Target, a bacterial metal-dependent phosphohydrolase: MILSAVRMLEIHSPYTKGHSERVAKLSSILAKQLGLQRDEVTEIYWAALLHDMGKILVPADILNKTGKLTREEFEIVKMHPIWGADVLGNIRELKNIALYVRHHHERFDGKGYPDGLAEKDIPLASRIIAVVDSYDSMIYDRPYRKALKKEDALEEIKRCSGTQFDPEVAKAFLKLIKQDILDKDNSM

Starting nanobody: QVQLQESGGGLVQAGGSLRLSCAASGTDSREFEIGWYRQAPGKERELVAGITISGNPYYADSVKSRFTISRDNAKNTVYLQMNSLKPEDTAVYYCAASDDGGGWPGYWGQGTQVTVSS

Co-folded model of the target and the binder:
Amino acid sequence: MILSAVRMLEIHSPYTKGHSERVAKLSSILAKQLGLQRDEVTEIYWAALLHDMGKILVPADILNKTGKLTREEFEIVKMHPIWGADVLGNIRELKNIALYVRHHHERFDGKGYPDGLAEKDIPLASRIIAVVDSYDSMIYDRPYRKALKKEDALEEIKRCSGTQFDPEVAKAFLKLIKQDILDKDNSM
Amino acid sequence: QVQLQESGGGLVQAGGSLRLSCAASGTDSREFEIGWYRQAPGKERELVAGITISGNPYYADSVKSRFTISRDNAKNTVYLQMNSLKPEDTAVYYCAASDDGGGWPGYWGQGTQVTVSS
């Protein structure tokens, strides 16, 4: 059932194909590296898998627009964390996951959305998902930007440590991805 | 309040050059990824080039090697140097800003017309 919801999002917004599962896998690996317990890692996996489900409620012509969004259209896109959290929050077993989905666009400096939470007021799960989501969005083509090389995306995450991203989460992520890059270079 | 103003458009002969400017006000442009987009009549708006918060440029394939994006921090301005212009480059050009890495641009300029005659 949950994978069917992810599939419907991918039909609604084709550029998201594979995005949710990649973010879920990498977020769970990062959570393990940060020392989180099995139950927390599982909740983060599900929250990351579902983080964009509220986009089903965003009109497809807005989501897939390659050009300018009006300010009103951009405000509609920014509702997807709220809408996703509202749907999930109706299920008792998913209330933590709903919380993490709600805040996955908060910024560590407090300039994010929807609530403007800052620093450790943001759930750790949401801070993890934010780094991984941004990385995935940078290394794959999107309607509004071209993919970066992995090394360049890591430079962005490092530059945005303490502003967009939690510094401890960003540091752990950089270590994780740099190790993966080194392993592939050595096997060539 | 982020505001973006494009300038530098105009009429130019094929093979010529233009430099577009995107002046930011109400904010430090270094806190944003800045992109240039264009829209020709009857076509969808498309990405042309972008420059990340770290200063890493990226380009649409159709303009790679002909266009150069750069940032002048002292003037709070992003430039798009357009060389070897072709009639196909005729469009309204817009700059846009995103404050999240990999995120949607939320702030847009009003656009500047570029016309390339053969």

The target site spans helices bearing Phe74, Asp133, Met138 and Glu156, and loops bearing Leu69, His105, Arg107, Tyr144 and Arg145. Numbering runs sequentially along each chain, without an antibody scheme. Nothing here is measured: structures and outcomes alike are computed. Each variant is compared with the template, the best design so far. Mutations are always the nanobody's, and the residues they contact are the target's.

Do serine 54 to glycine and glycine 106 to leucine tend to improve or spoil binding? In CDR2, Ser54 hydrogen-bonds to Glu155 and Glu156; in CDR3, Gly106 grazes Phe74.

Result: They are predicted to spoil it badly, leaving no reliable binding arrangement. Losing the serine hydroxyl or crowding the loop could each be responsible.

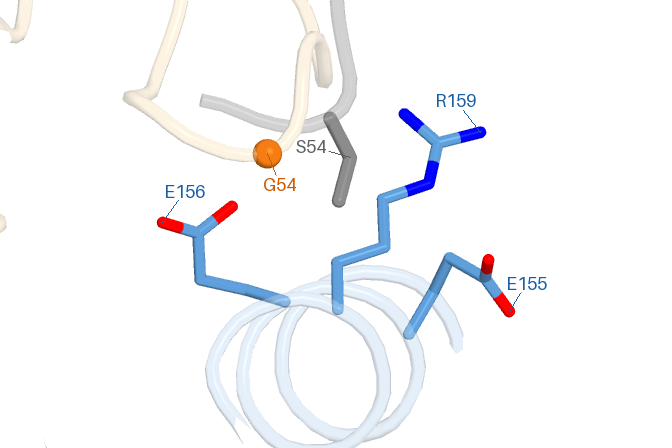
Serine 54 to glycine near Glu155, Glu156 and Arg159, with old side chains gray, new ones orange and target residues blue. Each close-up shows one of several predicted models, with close polar atoms joined by dashes; some don't hold up in repeat predictions, and the text doesn't count them.

Does glycine 106 to aspartate, alone, loosen the nanobody's hold? The glycine only brushes Phe74.

Result: Yes, the predicted hold is greatly reduced, and the placement becomes uncertain. So slight a contact explains little; CDR3 may need glycine's backbone freedom here.

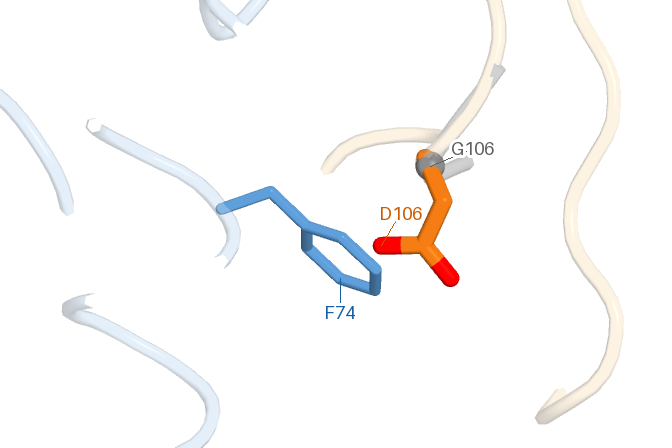
Glycine 106 to aspartate beside Phe74, with the variant laid onto the template's pose.

What happens with isoleucine 53 to valine and glycine 102 to isoleucine? Ile53 in CDR2 rests against Arg159 and Cys160, its backbone bonding to Glu156. The backbone of Gly102 in CDR3 hydrogen-bonds to Tyr144.

Result: Predicted binding deteriorates sharply, and no dependable complex emerges. A branched side chain at 102 may distort the loop, though the shorter valine could also contribute.

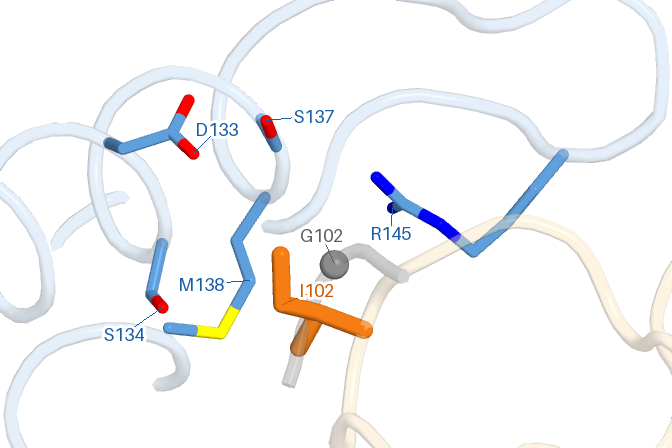
Glycine 102 to isoleucine among Asp133, Ser134, Ser137, Met138 and Arg145.

Is the variant with asparagine 56 to leucine and tyrosine 58 to lysine predicted to bind more strongly? In CDR2, Asn56 touches Asp152 and hydrogen-bonds to Glu155 and Glu156, while Tyr58 lies against Arg145 and Lys146.

Result: No, it appears to bind far more weakly, with no trustworthy pose. Plausibly, lysine is repelled by its positive neighbours, or leucine suits the acidic patch poorly.

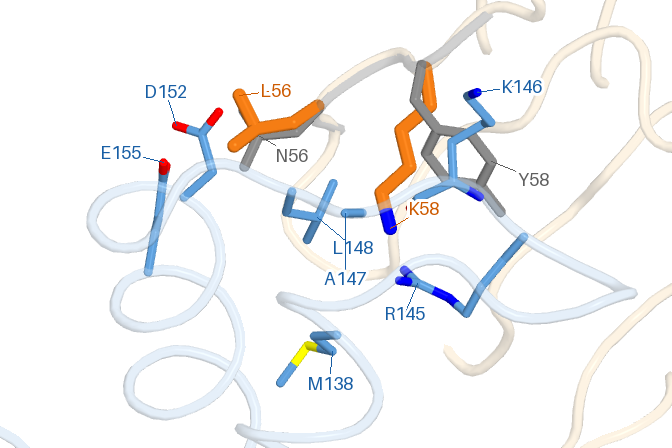
Tyrosine 58 to lysine and asparagine 56 to leucine, laid onto the template's pose near Arg145, Lys146, Asp152 and Glu155.

Do glycine 102 to asparagine and glycine 106 to arginine strengthen or weaken binding? These glycines provide a backbone bond to Tyr144 and a faint contact with Phe74, respectively.

Result: They are predicted to weaken it greatly, and the model cannot settle on a placement. Polar replacements fare as badly as the hydrophobic ones, suggesting a problem of space or loop shape.

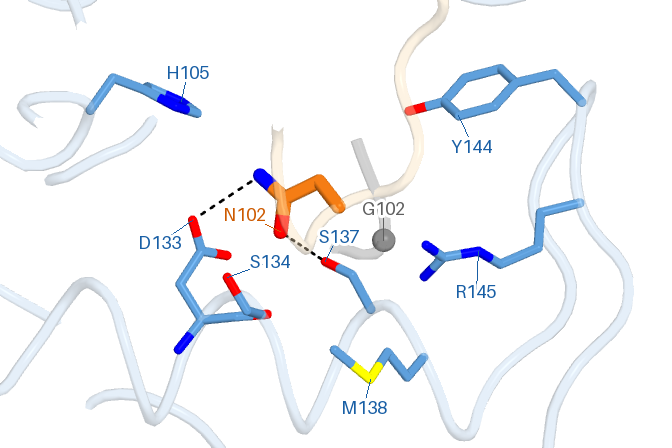
Glycine 102 to asparagine near Asp133, Ser137, Tyr144 and Arg145.

Does asparagine 56 to threonine tend to help or harm binding? The asparagine meets Asp152 and hydrogen-bonds to Glu155 and Glu156.

Result: It is predicted to help, and this variant becomes the template. Thr56 keeps the Asp152 contact but gives up those hydrogen bonds, so they seem dispensable. Elsewhere, the nanobody's Ile53 gains contact with Glu156, and its Trp104 with Val77. A compact side chain may let the loops seat better.

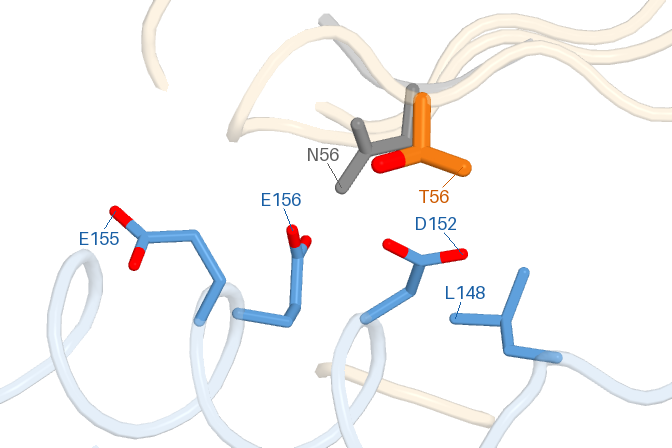
Asparagine 56 to threonine beside Leu148, Asp152, Glu155 and Glu156.

Is the hold reduced by aspartate 99 to leucine, aspartate 100 to glutamate and glycine 103 to isoleucine, all in CDR3? Asp99 bonds to Arg107 through its backbone, Asp100 forms a salt bridge with Arg107 and touches Gln164, and Gly103 skims Tyr144.

Result: Yes, the predicted hold drops steeply, with no credible complex to inspect. Two new hydrophobic side chains might reshape the loop, but no single mutation can be blamed.

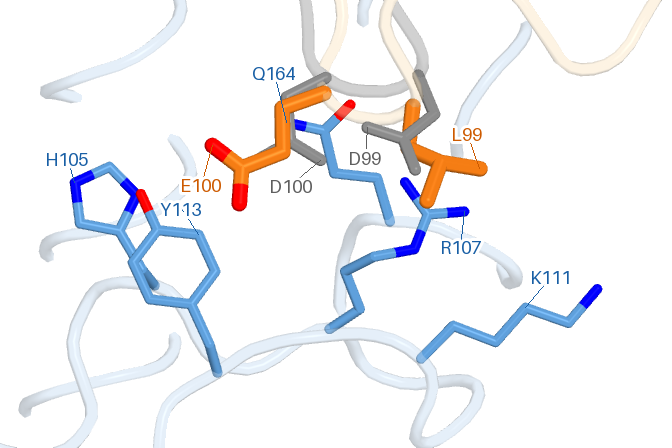
Aspartate 100 to glutamate and aspartate 99 to leucine near His105, Arg107, Tyr113 and Gln164.

What becomes of binding with glycine 101 to valine and tryptophan 104 to leucine? In CDR3, Gly101 makes backbone hydrogen bonds to Ser134 and Gln164. Trp104 covers Tyr15, Leu63, Leu69, Phe74, Val77 and Tyr144.

Result: Predicted binding improves, and both mutations enter the template. Val101 retains the backbone bonds and nestles against Met138, Cys160, Gln164 and Phe165. Leu104 still reaches Leu69, Phe74, Val77 and Tyr144. Valine probably fills spare hydrophobic space, although neither mutation is tested alone.

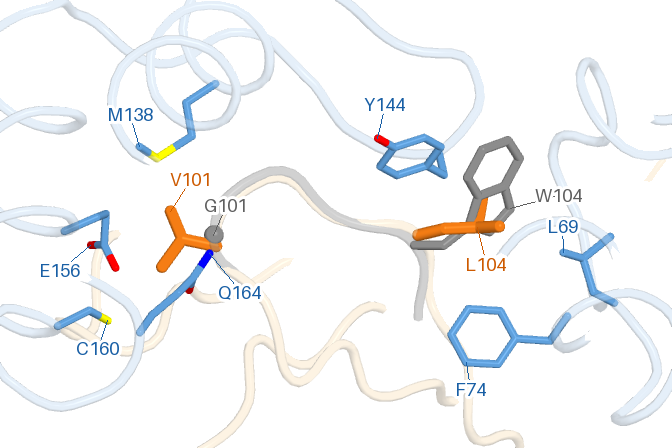
Tryptophan 104 to leucine and glycine 101 to valine, with Leu69, Phe74, Met138, Tyr144 and Cys160.

Is binding stronger with isoleucine 53 to threonine, tyrosine 59 to leucine and leucine 104 to tryptophan? Ile53 leans on Arg159 and Cys160, Tyr59 in CDR2 grazes Lys146, and Leu104 occupies the patch around Phe74.

Result: No, it is predicted to be weaker. Thr53 trades packing for additional hydrogen bonds to Glu156 and Arg159, Leu59 remains marginal, and Trp104 gains Leu63 but loses Val77. The new polar contacts may not repay the lost packing.

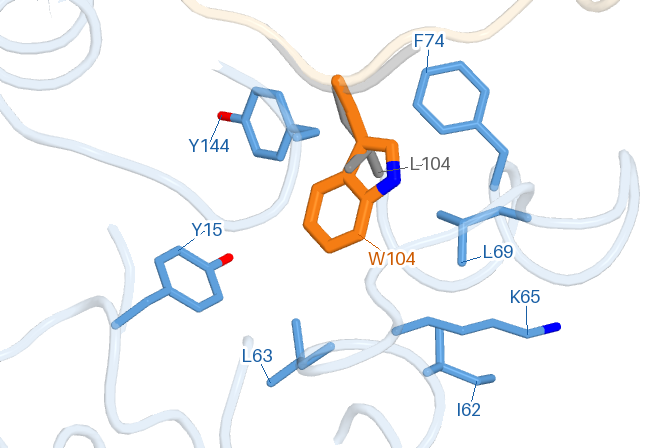
Leucine 104 to tryptophan among Tyr15, Leu63, Leu69, Phe74 and Tyr144.

Do arginine 30 to lysine, aspartate 100 to histidine and glycine 103 to glutamine strengthen or weaken binding? Arg30 in CDR1 has no stable partner, Asp100 pairs with Arg107 and touches Gln164, and Gly103 hardly reaches Tyr144.

Result: They are predicted to strengthen it, and all three join the template. His100 hydrogen-bonds to the His105 backbone and sits against His105, Arg107, Tyr113 and Gln164. Gln103 touches His105 and hydrogen-bonds to Asp133, while Lys30 stays unengaged. A fuller fit around His105 probably outweighs the lost salt bridge.

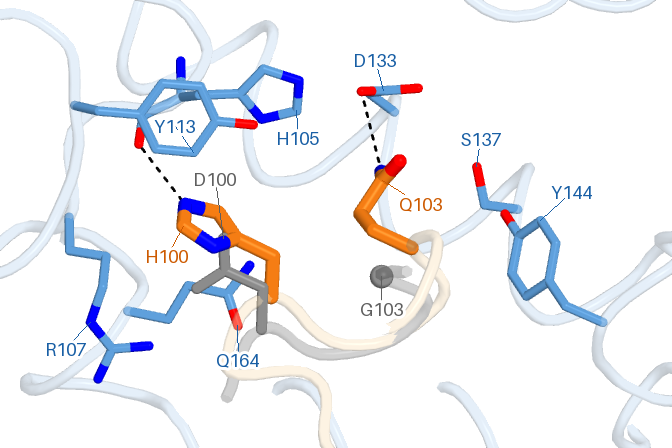
Aspartate 100 to histidine and glycine 103 to glutamine near His105, Arg107, Tyr113 and Asp133.

Does glycine 102 to tyrosine tend to improve or spoil binding? The glycine's backbone hydrogen-bonds to Tyr144.

Result: It is predicted to spoil it severely. Tyr102 touches Ser137, but the Tyr144 bond disappears, as do hydrogen bonds from the nanobody's framework Arg45 to Thr66 and Gly67. This lone mutation suggests that a side chain here displaces the loop, consistent with the isoleucine and asparagine variants.

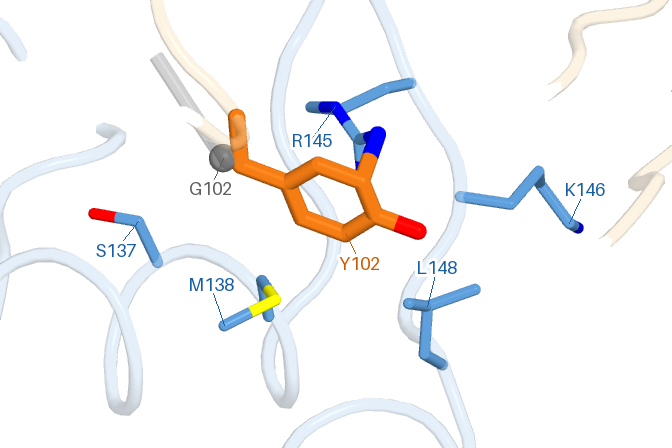
Glycine 102 to tyrosine near Ser137, Met138, Arg145, Lys146 and Leu148.

Do threonine 56 to arginine, proline 105 to valine and glycine 106 to aspartate reduce the hold? Thr56 touches Asp152, Pro105 in CDR3 rests on Tyr144, and Gly106 brushes Phe74.

Result: Yes, the modelled hold is much reduced. Arg56 forms a salt bridge with Asp152 and Asp106 meets Phe74, but Val105 leaves Tyr144, and the nanobody's Tyr107 loses Phe74. Altered CDR3 shape is a likely cause, since the aspartate was already damaging alone.

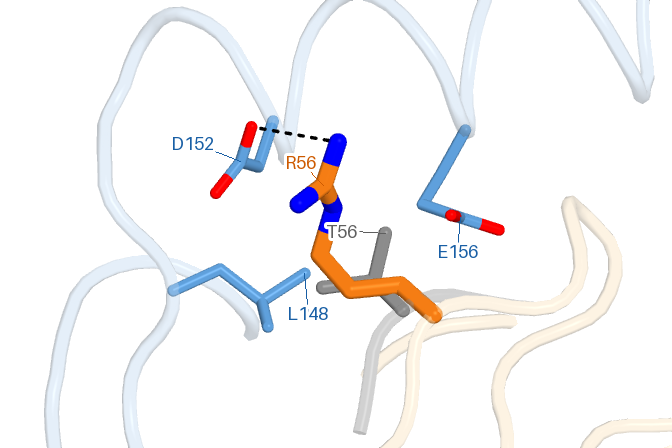
Threonine 56 to arginine beside Leu148, Asp152 and Glu156.

What happens when the nanobody carries glutamate 33 to serine and threonine 56 to histidine? Glu33 in CDR1 forms a salt bridge with Arg145, and Thr56 lies against Asp152.

Result: Predicted binding deteriorates. Ser33 merely grazes Glu156, His56 shifts to Glu155, and the nanobody's framework Leu47 loses Tyr144 and Arg145. The missing salt bridge is a plausible cause, though the bulkier histidine may share responsibility.

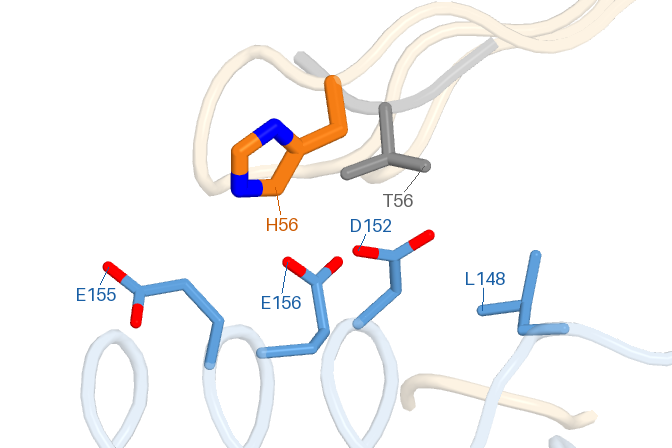
Threonine 56 to histidine near Leu148, Asp152, Glu155 and Glu156.

Is the glycine 55 to serine variant predicted to bind more strongly? This CDR2 glycine only just reaches Glu156.

Result: No, it appears comparable, so the template keeps glycine. Ser55 finds no lasting partner, suggesting that a small side chain here points away from the target.

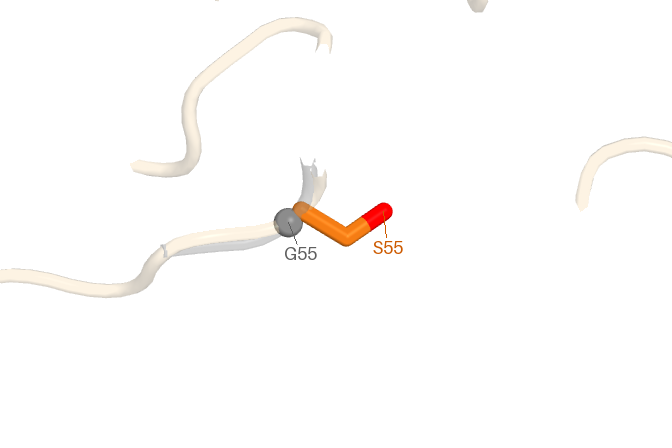
Glycine 55 to serine, with no target residue close enough to draw.

Do glycine 55 to threonine, histidine 100 to phenylalanine and tyrosine 107 to arginine strengthen or weaken binding? Gly55 skims Glu156, His100 packs around His105 and bonds to its backbone, and Tyr107 in CDR3 rests on Phe74.

Result: They are predicted to weaken it. Phe100 keeps the packing but cannot make the hydrogen bond, and the residues at 55 and 107 lack steady contacts. Losing that bond or the aromatic contact with Phe74 could explain the decline.

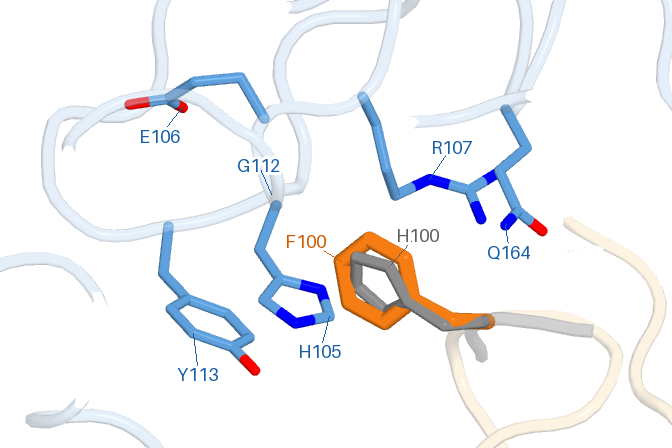
Histidine 100 to phenylalanine among His105, Arg107, Tyr113 and Gln164.

The best design overall carries Lys30, Thr56, His100, Val101, Gln103 and Leu104. It has a confidently modelled interface and is predicted to bind far better than the starting nanobody.

Final sequence: QVQLQESGGGLVQAGGSLRLSCAASGTDSKEFEIGWYRQAPGKERELVAGITISGTPYYADSVKSRFTISRDNAKNTVYLQMNSLKPEDTAVYYCAASDHVGQLPGYWGQGTQVTVSS

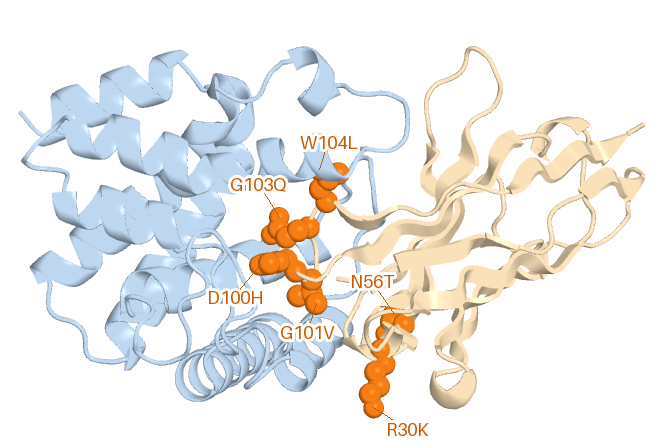
The final complex, with the target pale blue, the nanobody pale orange and mutated side chains as orange spheres.

What does this target want from a binder? The predictions favor a CDR3 that combines packing with hydrogen bonds: a polar ring at 100 and glutamine at 103 around the target's His105 and Asp133, and modest hydrophobic side chains at 101, against Met138 and Phe165, and at 104, against Leu69 and Tyr144. These arrived in groups, so their individual contributions remain uncertain.

In CDR2, they favor compact threonine at 56, with the nanobody's Thr52, Ile53 and Ser54 bonding to the target's Glu156. The nanobody also retains acidic Glu33 and aromatic Tyr58 against the target's Arg145, Pro105 against Tyr144 and Tyr107 against Phe74, while its framework meets the target's loop from Thr66 to Leu69.

The clearest thing to avoid is replacing the nanobody's Gly102 or Gly106: every variant that does so loses heavily in predicted binding. A new salt bridge or extra hydrogen bonds offer no guarantee when packing is lost elsewhere.